A binder for this site on the Vps16 C-terminal domain-containing protein from Schistosoma faces a mixed chemical problem. The largely helical surface sets greasy side chains, which favor burial, among lysines, arginines and an aspartate, which need water or a polar partner. All structures and binding effects here are predicted by computation rather than measured in a laboratory.

Target sequence: MLIEPLVQSRNWDDLEFIMLKKKSLSRRMEVTIPTDRFILHLNSLGVPNNIIESYLKYLSDDEFIQIVIRLNMVDEAVKLCLEKRNINALKELMSQIPGNHQKKKEISHYLSVPVAQWKDFVCRQAF

Starting binder: SKQALKDLLAIKEIERGFLVEYLKELQEAERAGDKEAAKEIRKVKELIAEHDEIIRILEEAIAA

Computed backbone of the complex, before any changes:
């Protein structure tokens, strides 16, 4: 057993190795597997949406819209569209959510301003 | 903290389980004549092995 003192001895090199390996592995996994199926699998197991959210960026726009509507992740979808400056996905999201959805007005506002201003909306949401 | 390690372990085990089932699908496709499946099989096997390594390290760290 080489790991038993990892946490207790503060073996930060091994912990740093785990964190770096985790990041590289997640990226390779998400470009290798059918990510839409994996996301639905996570949801069926009850995995929280904040964890599922990290996989959304690997979906195609069509998959993305279908998944976020199915899982009721519209807030997360809007944030990702703003971060990626994905005008077309945001327009499609707007067209597919219900007309009385609380995000309708917010999305309409974002689509009315230049994409260059979208970074300001993402920063404001951090408060 | 040990809770953060347990949360990471749980996600890695879910990912590994998905990879194992996906591997079975690729192996069936290869047997059915899909020659491109062999390359994907190697990639998925590598991902499974890397998950096993991370899971082992996490389990030992949690047990300590």

The binder is a 64-residue miniprotein with two helices. At the start, helix 1 lays F18 against target I33, P34, R37, F38 and H41, while E15 hydrogen-bonds to target Y55. Helix 2 runs past target I18, K21, L25 and R28. Each round alters the incumbent, the best design so far, at several positions together, so explanations are inferences. Residues belong to the binder unless marked as the target's.

## Round 1

Problem: What does I11->M + A61->L + A64->R do to the starting design?

Solution: The variant is predicted to bind more tightly and becomes the incumbent. Near the C-terminus, both alanines only graze the target. L61 now meets target N11, D14 and L15, while R64 hydrogen-bonds to target N11 and forms a salt bridge with target D14. These longer side chains probably anchor the binder's end, despite the like charge of nearby target R10. On helix 1, M11 touches target I51 more lightly than isoleucine does.

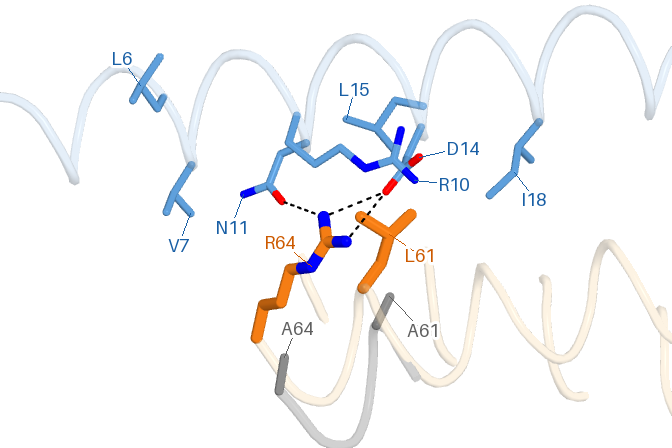
A64->R and A61->L near target R10, N11, D14 and L15, with old side chains gray, new ones orange and target residues blue. Each close-up shows one of several predicted models, with close polar atoms joined by dashes; the text goes by what most predictions agree on, which may be fewer bonds.

## Round 2

Problem: How does the incumbent respond to L19->I + E50->M + E60->K?

Solution: These substitutions are predicted to strengthen binding and are carried forward. On helix 2, M50 gives up glutamate's salt bridges to target K21 and R28 and lies against target S24, L25 and R28. Methionine may suit the leucine and the arginine's hydrocarbon stem. K60 pairs with target D14, where E60 has no stable partner. I19 loses leucine's contact with target M29, but M11 settles against target L42, I51 and Y55.

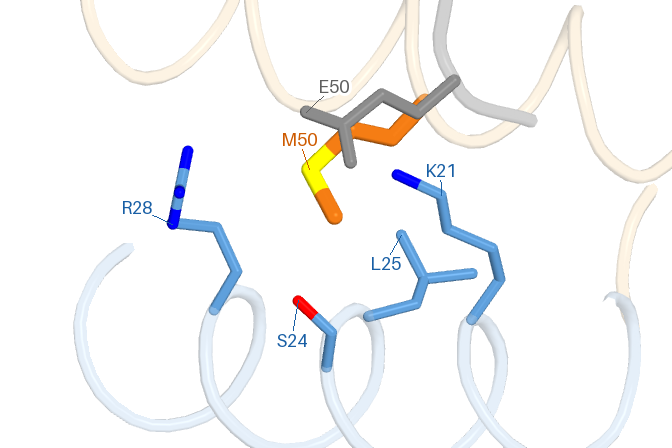
E50->M beside target K21, S24, L25 and R28.

## Round 3

Problem: What follows from L8->M + Y22->K + I54->S?

Solution: Binding is predicted to weaken sharply, and the variant cannot be placed reliably. In the incumbent, L8 meets target K22, Y22 covers target I33 and P34, and I54 touches target K21 and L25. Swapping a ring for a charge and isoleucine for a small polar group plausibly strips nonpolar cover from both helices.

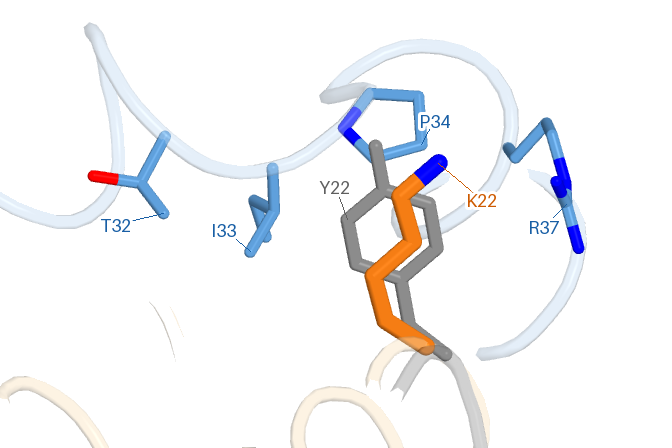
Y22->K, overlaid on the incumbent's pose, near target I33, P34 and R37.

## Round 4

Problem: How does E46->Q + L47->S + R64->W fare?

Solution: This design is predicted to bind much more weakly. Q46 reduces a salt bridge with target R28 to a hydrogen bond. Serine is too short to retain L47's contacts with target R28, M29 and T32, and neighboring H51 also loses target M29. W64 touches target V7 but drops the hydrogen bond to target N11. Thinner packing midway along helix 2 is a likely contributor.

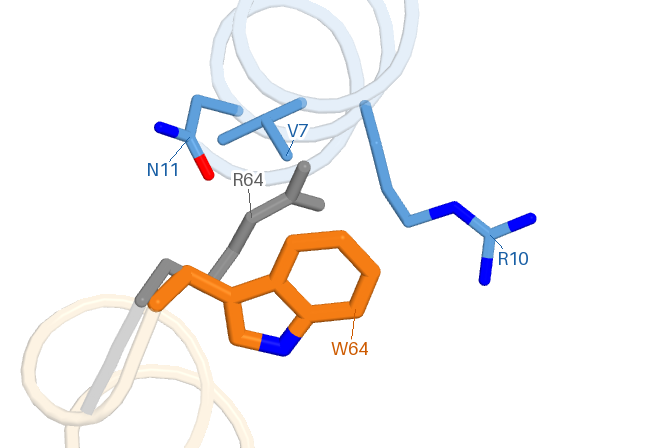
R64->W near target V7, R10 and N11.

## Round 5

Problem: On helix 1, what is the effect of L5->H + F18->N + E25->R?

Solution: The set is predicted to weaken binding greatly, leaving no dependable bound structure. Small, polar asparagine is a poor stand-in for F18 among target I33, P34, R37, F38 and H41. R25 puts a positive charge where E25 pairs with target R37. Either could be costly, whereas L5 only brushes target L15.

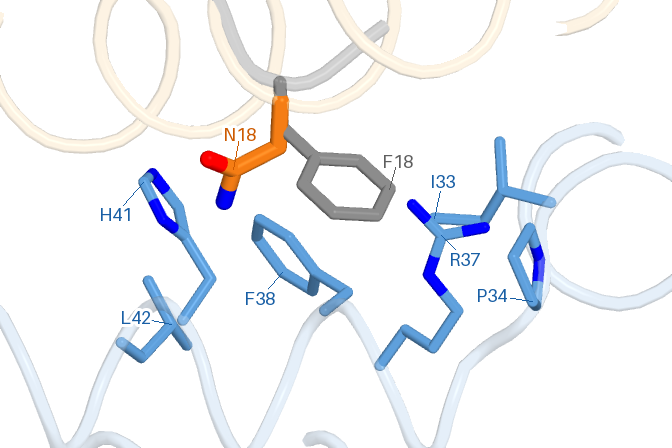
F18->N, overlaid on the incumbent's pose, among target I33, P34, F38 and H41.

## Round 6

Problem: What happens to helix 2 with V44->Y + E46->D + E53->L?

Solution: The variant is predicted to bind far more weakly, although the new contacts look reasonable. Y44 reaches target T32 and I33 and hydrogen-bonds to the former's backbone. D46 keeps the bridge to target R28, and L53 adds target K21 to the existing contact with target F17. However, Y22 loses target I33 and H51 loses target M29, so the added bulk may displace existing packing.

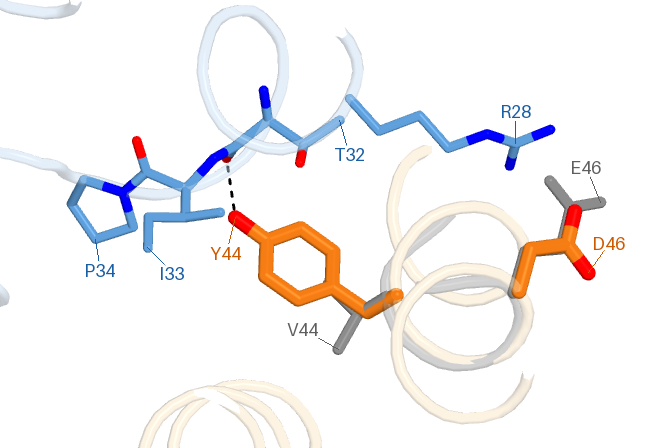
V44->Y and E46->D near target R28, T32 and I33.

## Round 7

Problem: Where does L8->A + K12->F + E36->S leave the design?

Solution: It is predicted to bind about as tightly as the incumbent, which stays. A8 loses leucine's contact with target K22, while F12, one turn along helix 1, picks up that residue and keeps target L25. The loss and gain may cancel. Position 36 makes no lasting target contact in either form.

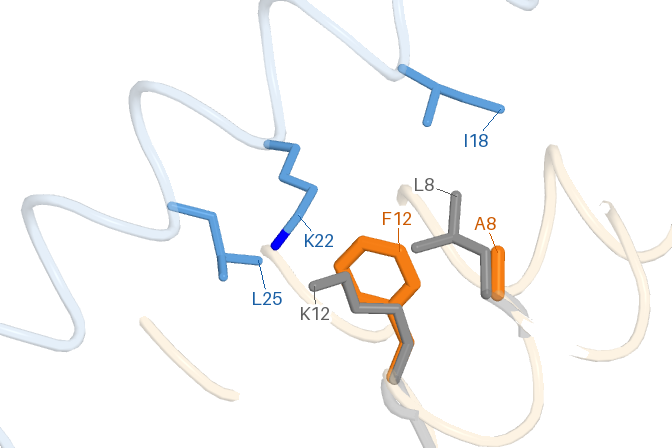
K12->F and L8->A beside target I18, K22 and L25.

## Round 8

Problem: What comes of L8->I + E25->D + E46->Q?

Solution: Conservative as they look, these substitutions are predicted to weaken binding severely, and the pose becomes uncertain. The shorter D25 may struggle to reach target R37, and neutral Q46 cannot form a salt bridge with target R28. Branched I8 may also fit differently from leucine against target K22.

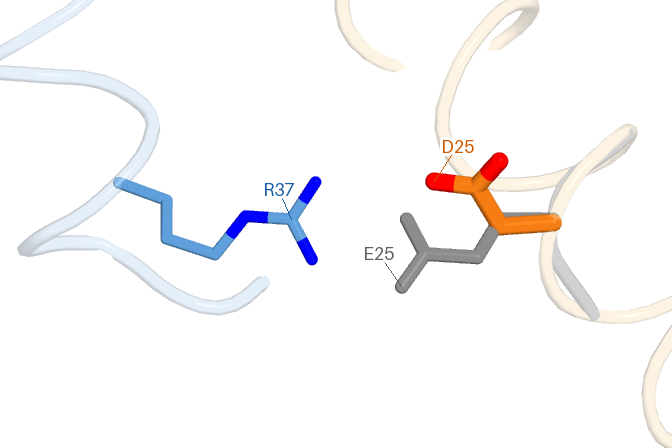
E25->D, overlaid on the incumbent's pose, opposite target R37.

## Round 9

Problem: How does K12->F + F18->W + L58->A compare with the incumbent?

Solution: It is predicted to bind more tightly and takes over as incumbent. F12 extends lysine's contact with target L25 to target I18 and K22, this time with L8 still present. W18 meets the same target residues as phenylalanine, perhaps covering them more fully. A58 withdraws from target I18, which L61 now reaches, and L5 gains target L15. Larger rings and a trimmed helix 2 may let the surfaces nest better, though no single substitution can be credited.

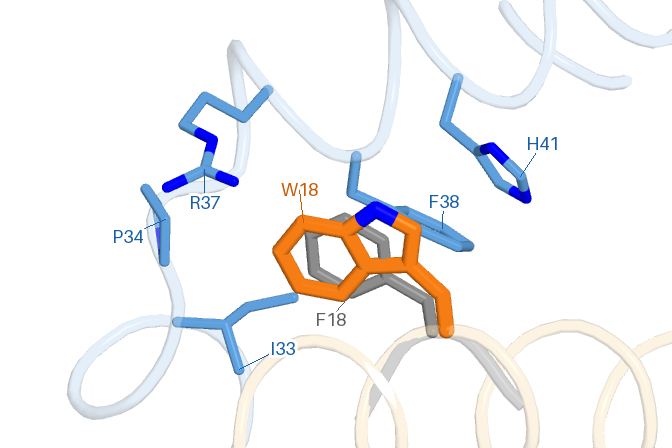
F18->W among target I33, P34, R37, F38 and H41.

## Round 10

Problem: What does M50->E + A58->L + L61->A do on helix 2?

Solution: Restoring these starting residues is predicted to weaken binding markedly. E50 forms a salt bridge with target R28 but loses methionine's contact with target L25. L58 regains target I18, while A61 largely lets go of target D14 and I18. The recovered contacts apparently fail to repay the lost packing.

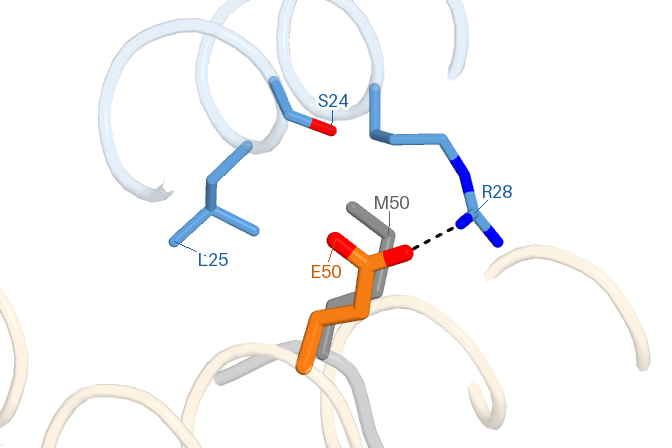
M50->E beside target S24, L25 and R28.

## Round 11

Problem: What is the result of A4->S + E25->A + R64->M?

Solution: The design is predicted to bind much more weakly. S4 loses alanine's contact with target L15, and A25 cannot bridge to target R37. M64 touches target N11 but forfeits the salt bridge to target D14, while K60 ends up near the like charge of target R10. Losing charge pairs on both sides of the site is a plausible cause.

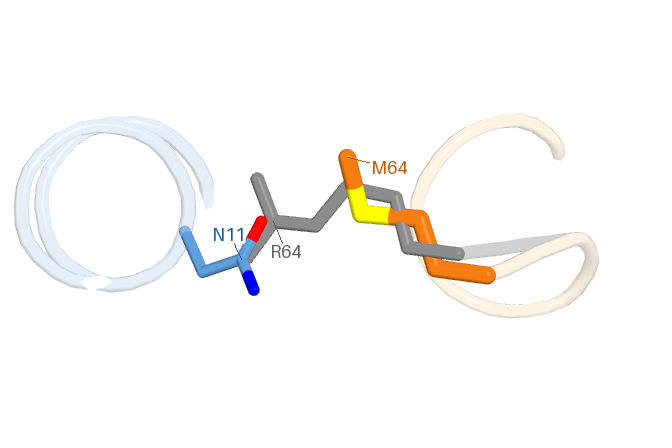
R64->M near target N11, with the incumbent overlaid on the variant's pose.

## Round 12

Problem: How does the interface take A4->D + E15->F + I57->W?

Solution: A large weakening of binding is predicted, with no trustworthy pose. E15 rests against target M29 and F38 and hydrogen-bonds to target Y55, a bond that phenylalanine cannot make. D4 brings charge toward greasy target L15, and W57 may crowd target F17 and I18, where isoleucine fits.

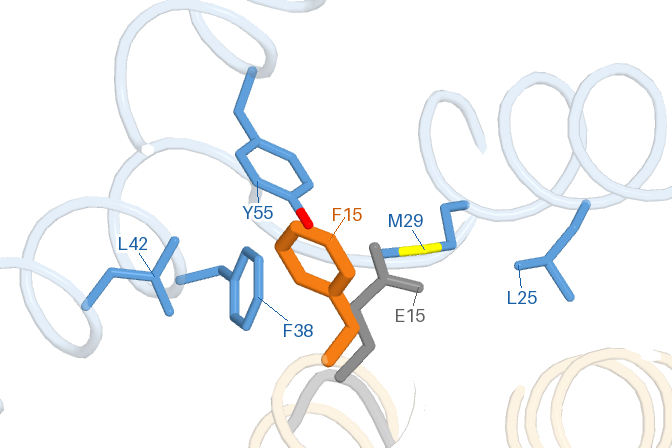
E15->F, overlaid on the incumbent's pose, near target M29, F38 and Y55.

## Round 13

Problem: What about E15->M + E53->I + L61->I?

Solution: This variant is predicted to bind far more weakly, and its placement is unresolved. Methionine approximates E15's length but lacks its oxygens for target Y55. I53 removes the incumbent's salt bridge with target K21, and I61 changes the shape presented to target D14 and I18. Lost polar pairing could explain the result.

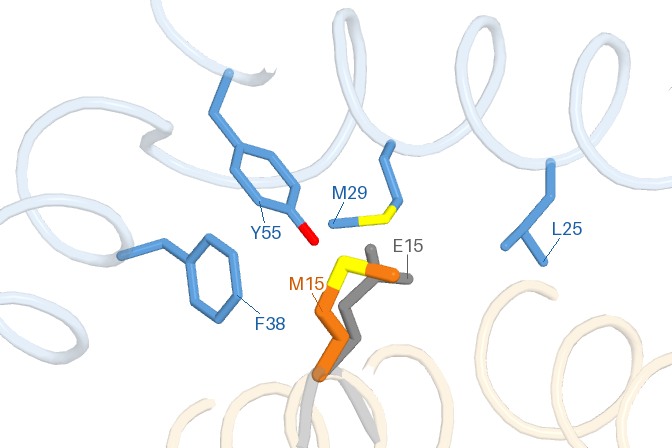
E15->M, overlaid on the incumbent's pose, near target M29, F38 and Y55.

## Round 14

Problem: How does L5->T + V44->M + I54->S perform?

Solution: The combination is predicted to weaken binding, though less drastically than the preceding one. T5 largely abandons target L15 and I18, and S54 only skims the patch at target I18 and K21 that isoleucine covers. M44 gains target T32 and I33, but L47 and Y22 respectively lose them. As with Y44, enlargement seems to trade contacts more than add them.

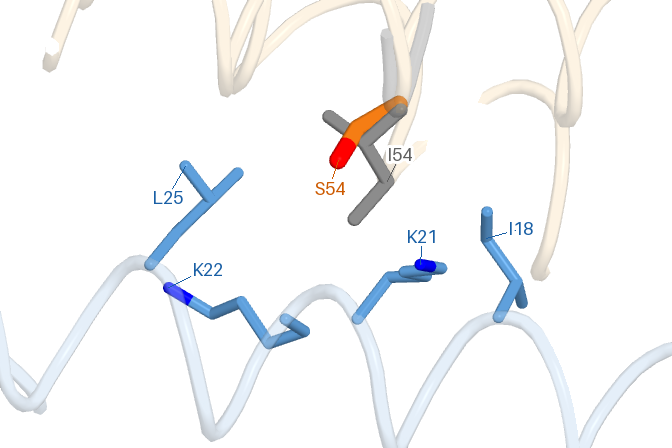
I54->S beside target I18, K21, K22 and L25.

## Round 15

Problem: What changes with A4->T + V44->T + E46->A?

Solution: The binder is predicted to bind much more weakly and has no well-defined position on the target. A46 eliminates the salt bridge to target R28, T4 adds a hydroxyl beside target L15, and T44 makes a marginal contact with target T32 more polar. The lost bridge is a suspect, but the contacts do not settle the cause.

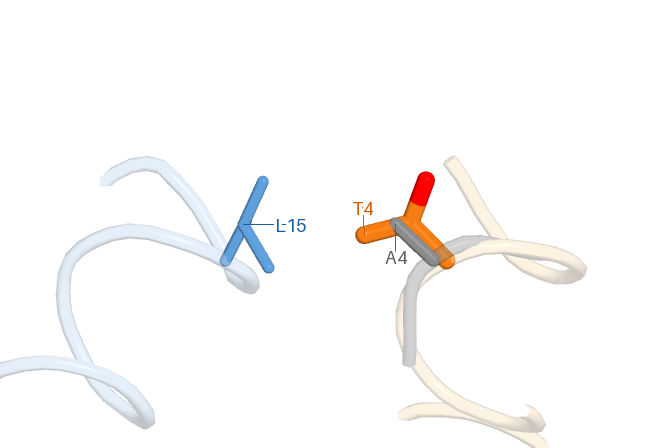
A4->T, overlaid on the incumbent's pose, beside target L15.

## Round 16

Problem: What is the effect of Y22->W + E25->P + I54->D?

Solution: The substitutions are predicted to weaken binding greatly, and no convincing complex emerges. Proline removes the charge facing target R37 and tends to disrupt helices. D54 places a carboxylate near hydrophobic target I18. These liabilities obscure whether W22 could replace tyrosine against target I33 and P34.

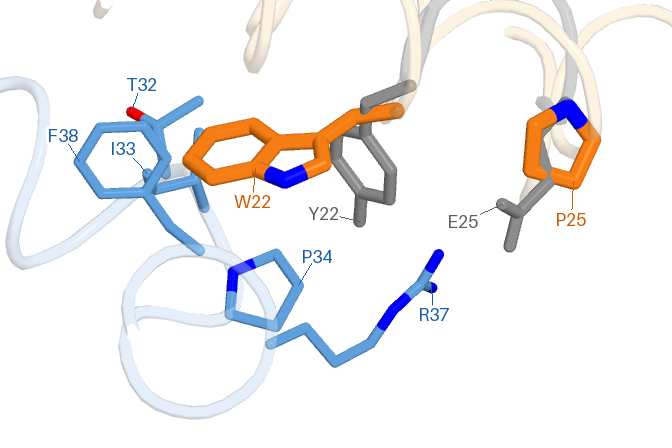
Y22->W and E25->P, overlaid on the incumbent's pose, near target I33, P34 and R37.

## Round 17

Problem: On helix 1, how does M11->L + E15->Y + W18->Q fare?

Solution: Far weaker binding is predicted, without a reliable pose. Q18 takes away the ring nestled by target F38 and H41. Y15 can hydrogen-bond, but its size and geometry may not reproduce glutamate's link to target Y55. L11 also shortens the side chain reaching target I51 and Y55.

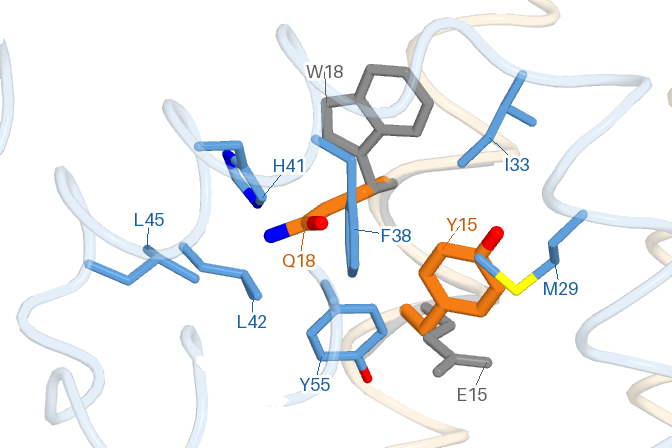
E15->Y and W18->Q, overlaid on the incumbent's pose, near target F38, H41 and Y55.

## Round 18

Problem: What follows from W18->F + K43->E + M50->E?

Solution: The variant is predicted to bind much more weakly, and its docking is uncertain. F18 serves in earlier incumbents, so it is unlikely to be the whole cause. E50 replaces the methionine lying against target L25 and R28. Together with E43, near target T32, it may also concentrate too much negative charge around E46.

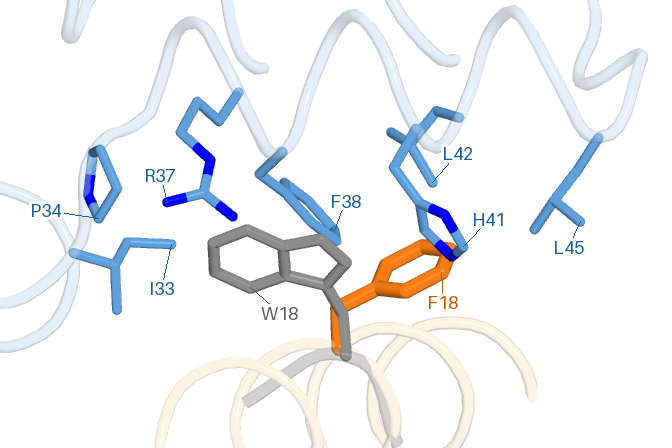
W18->F, overlaid on the incumbent's pose, among target I33, P34, F38 and H41.

## Round 19

Problem: What does I14->F + M50->L + R64->K do?

Solution: It is predicted to weaken binding sharply, leaving the pose in doubt. I14 only grazes target F38 and L42, yet there may be no room for a ring. L50 stays nonpolar beside target L25, and K64 keeps the charge that pairs with target D14, so the contacts offer no clear explanation. Shape and reach may matter.

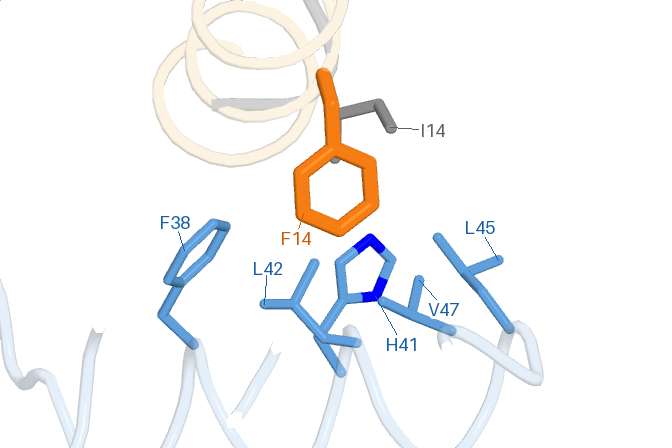
I14->F, overlaid on the incumbent's pose, near target F38, H41 and L42.

## What the target wants

The best design comes from round 9 and carries the substitutions of rounds 1, 2 and 9. It is predicted to bind far more tightly than the starting binder, with a confidently modelled interface.

Final binder: SKQALKDLLAMFEIERGWIVEYLKELQEAERAGDKEAAKEIRKVKELIAMHDEIIRIAEKLIAR

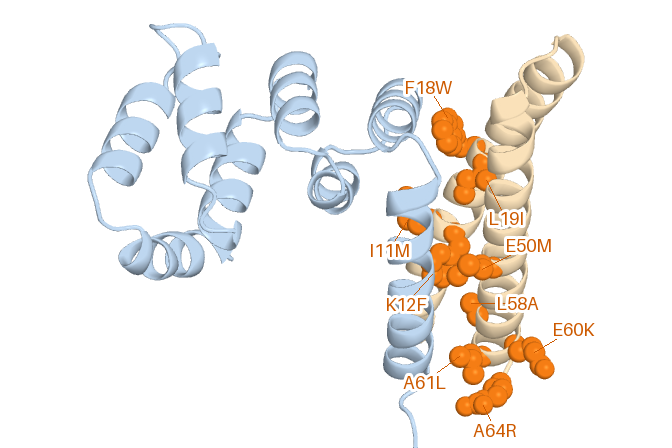
The final complex, with the target pale blue, the binder pale orange and side chains that differ from the start as orange spheres.

On helix 1, the predictions favor a large aromatic at 18 beside target F38 and H41, tyrosine at 22 over target I33 and P34, and glutamate at 15 for target Y55. Nonpolar A4, L5, L8 and F12 cover the target stretch from L15 to L25, while M11 reaches target I51. On helix 2, they favor hydrophobic L47, M50, I54, I57 and L61 along the target surface from T32 back to D14.

Around this packing, the favored charge pairs are E25 with target R37, E46 with target R28, E53 with target K21 and R64 with target D14. Although no position is tested alone, the predictions argue against removing these pairs, replacing E15, putting small polar residues at 18, 47 or 54, adding bulk at 44, or trading the packing of M50 for a salt bridge.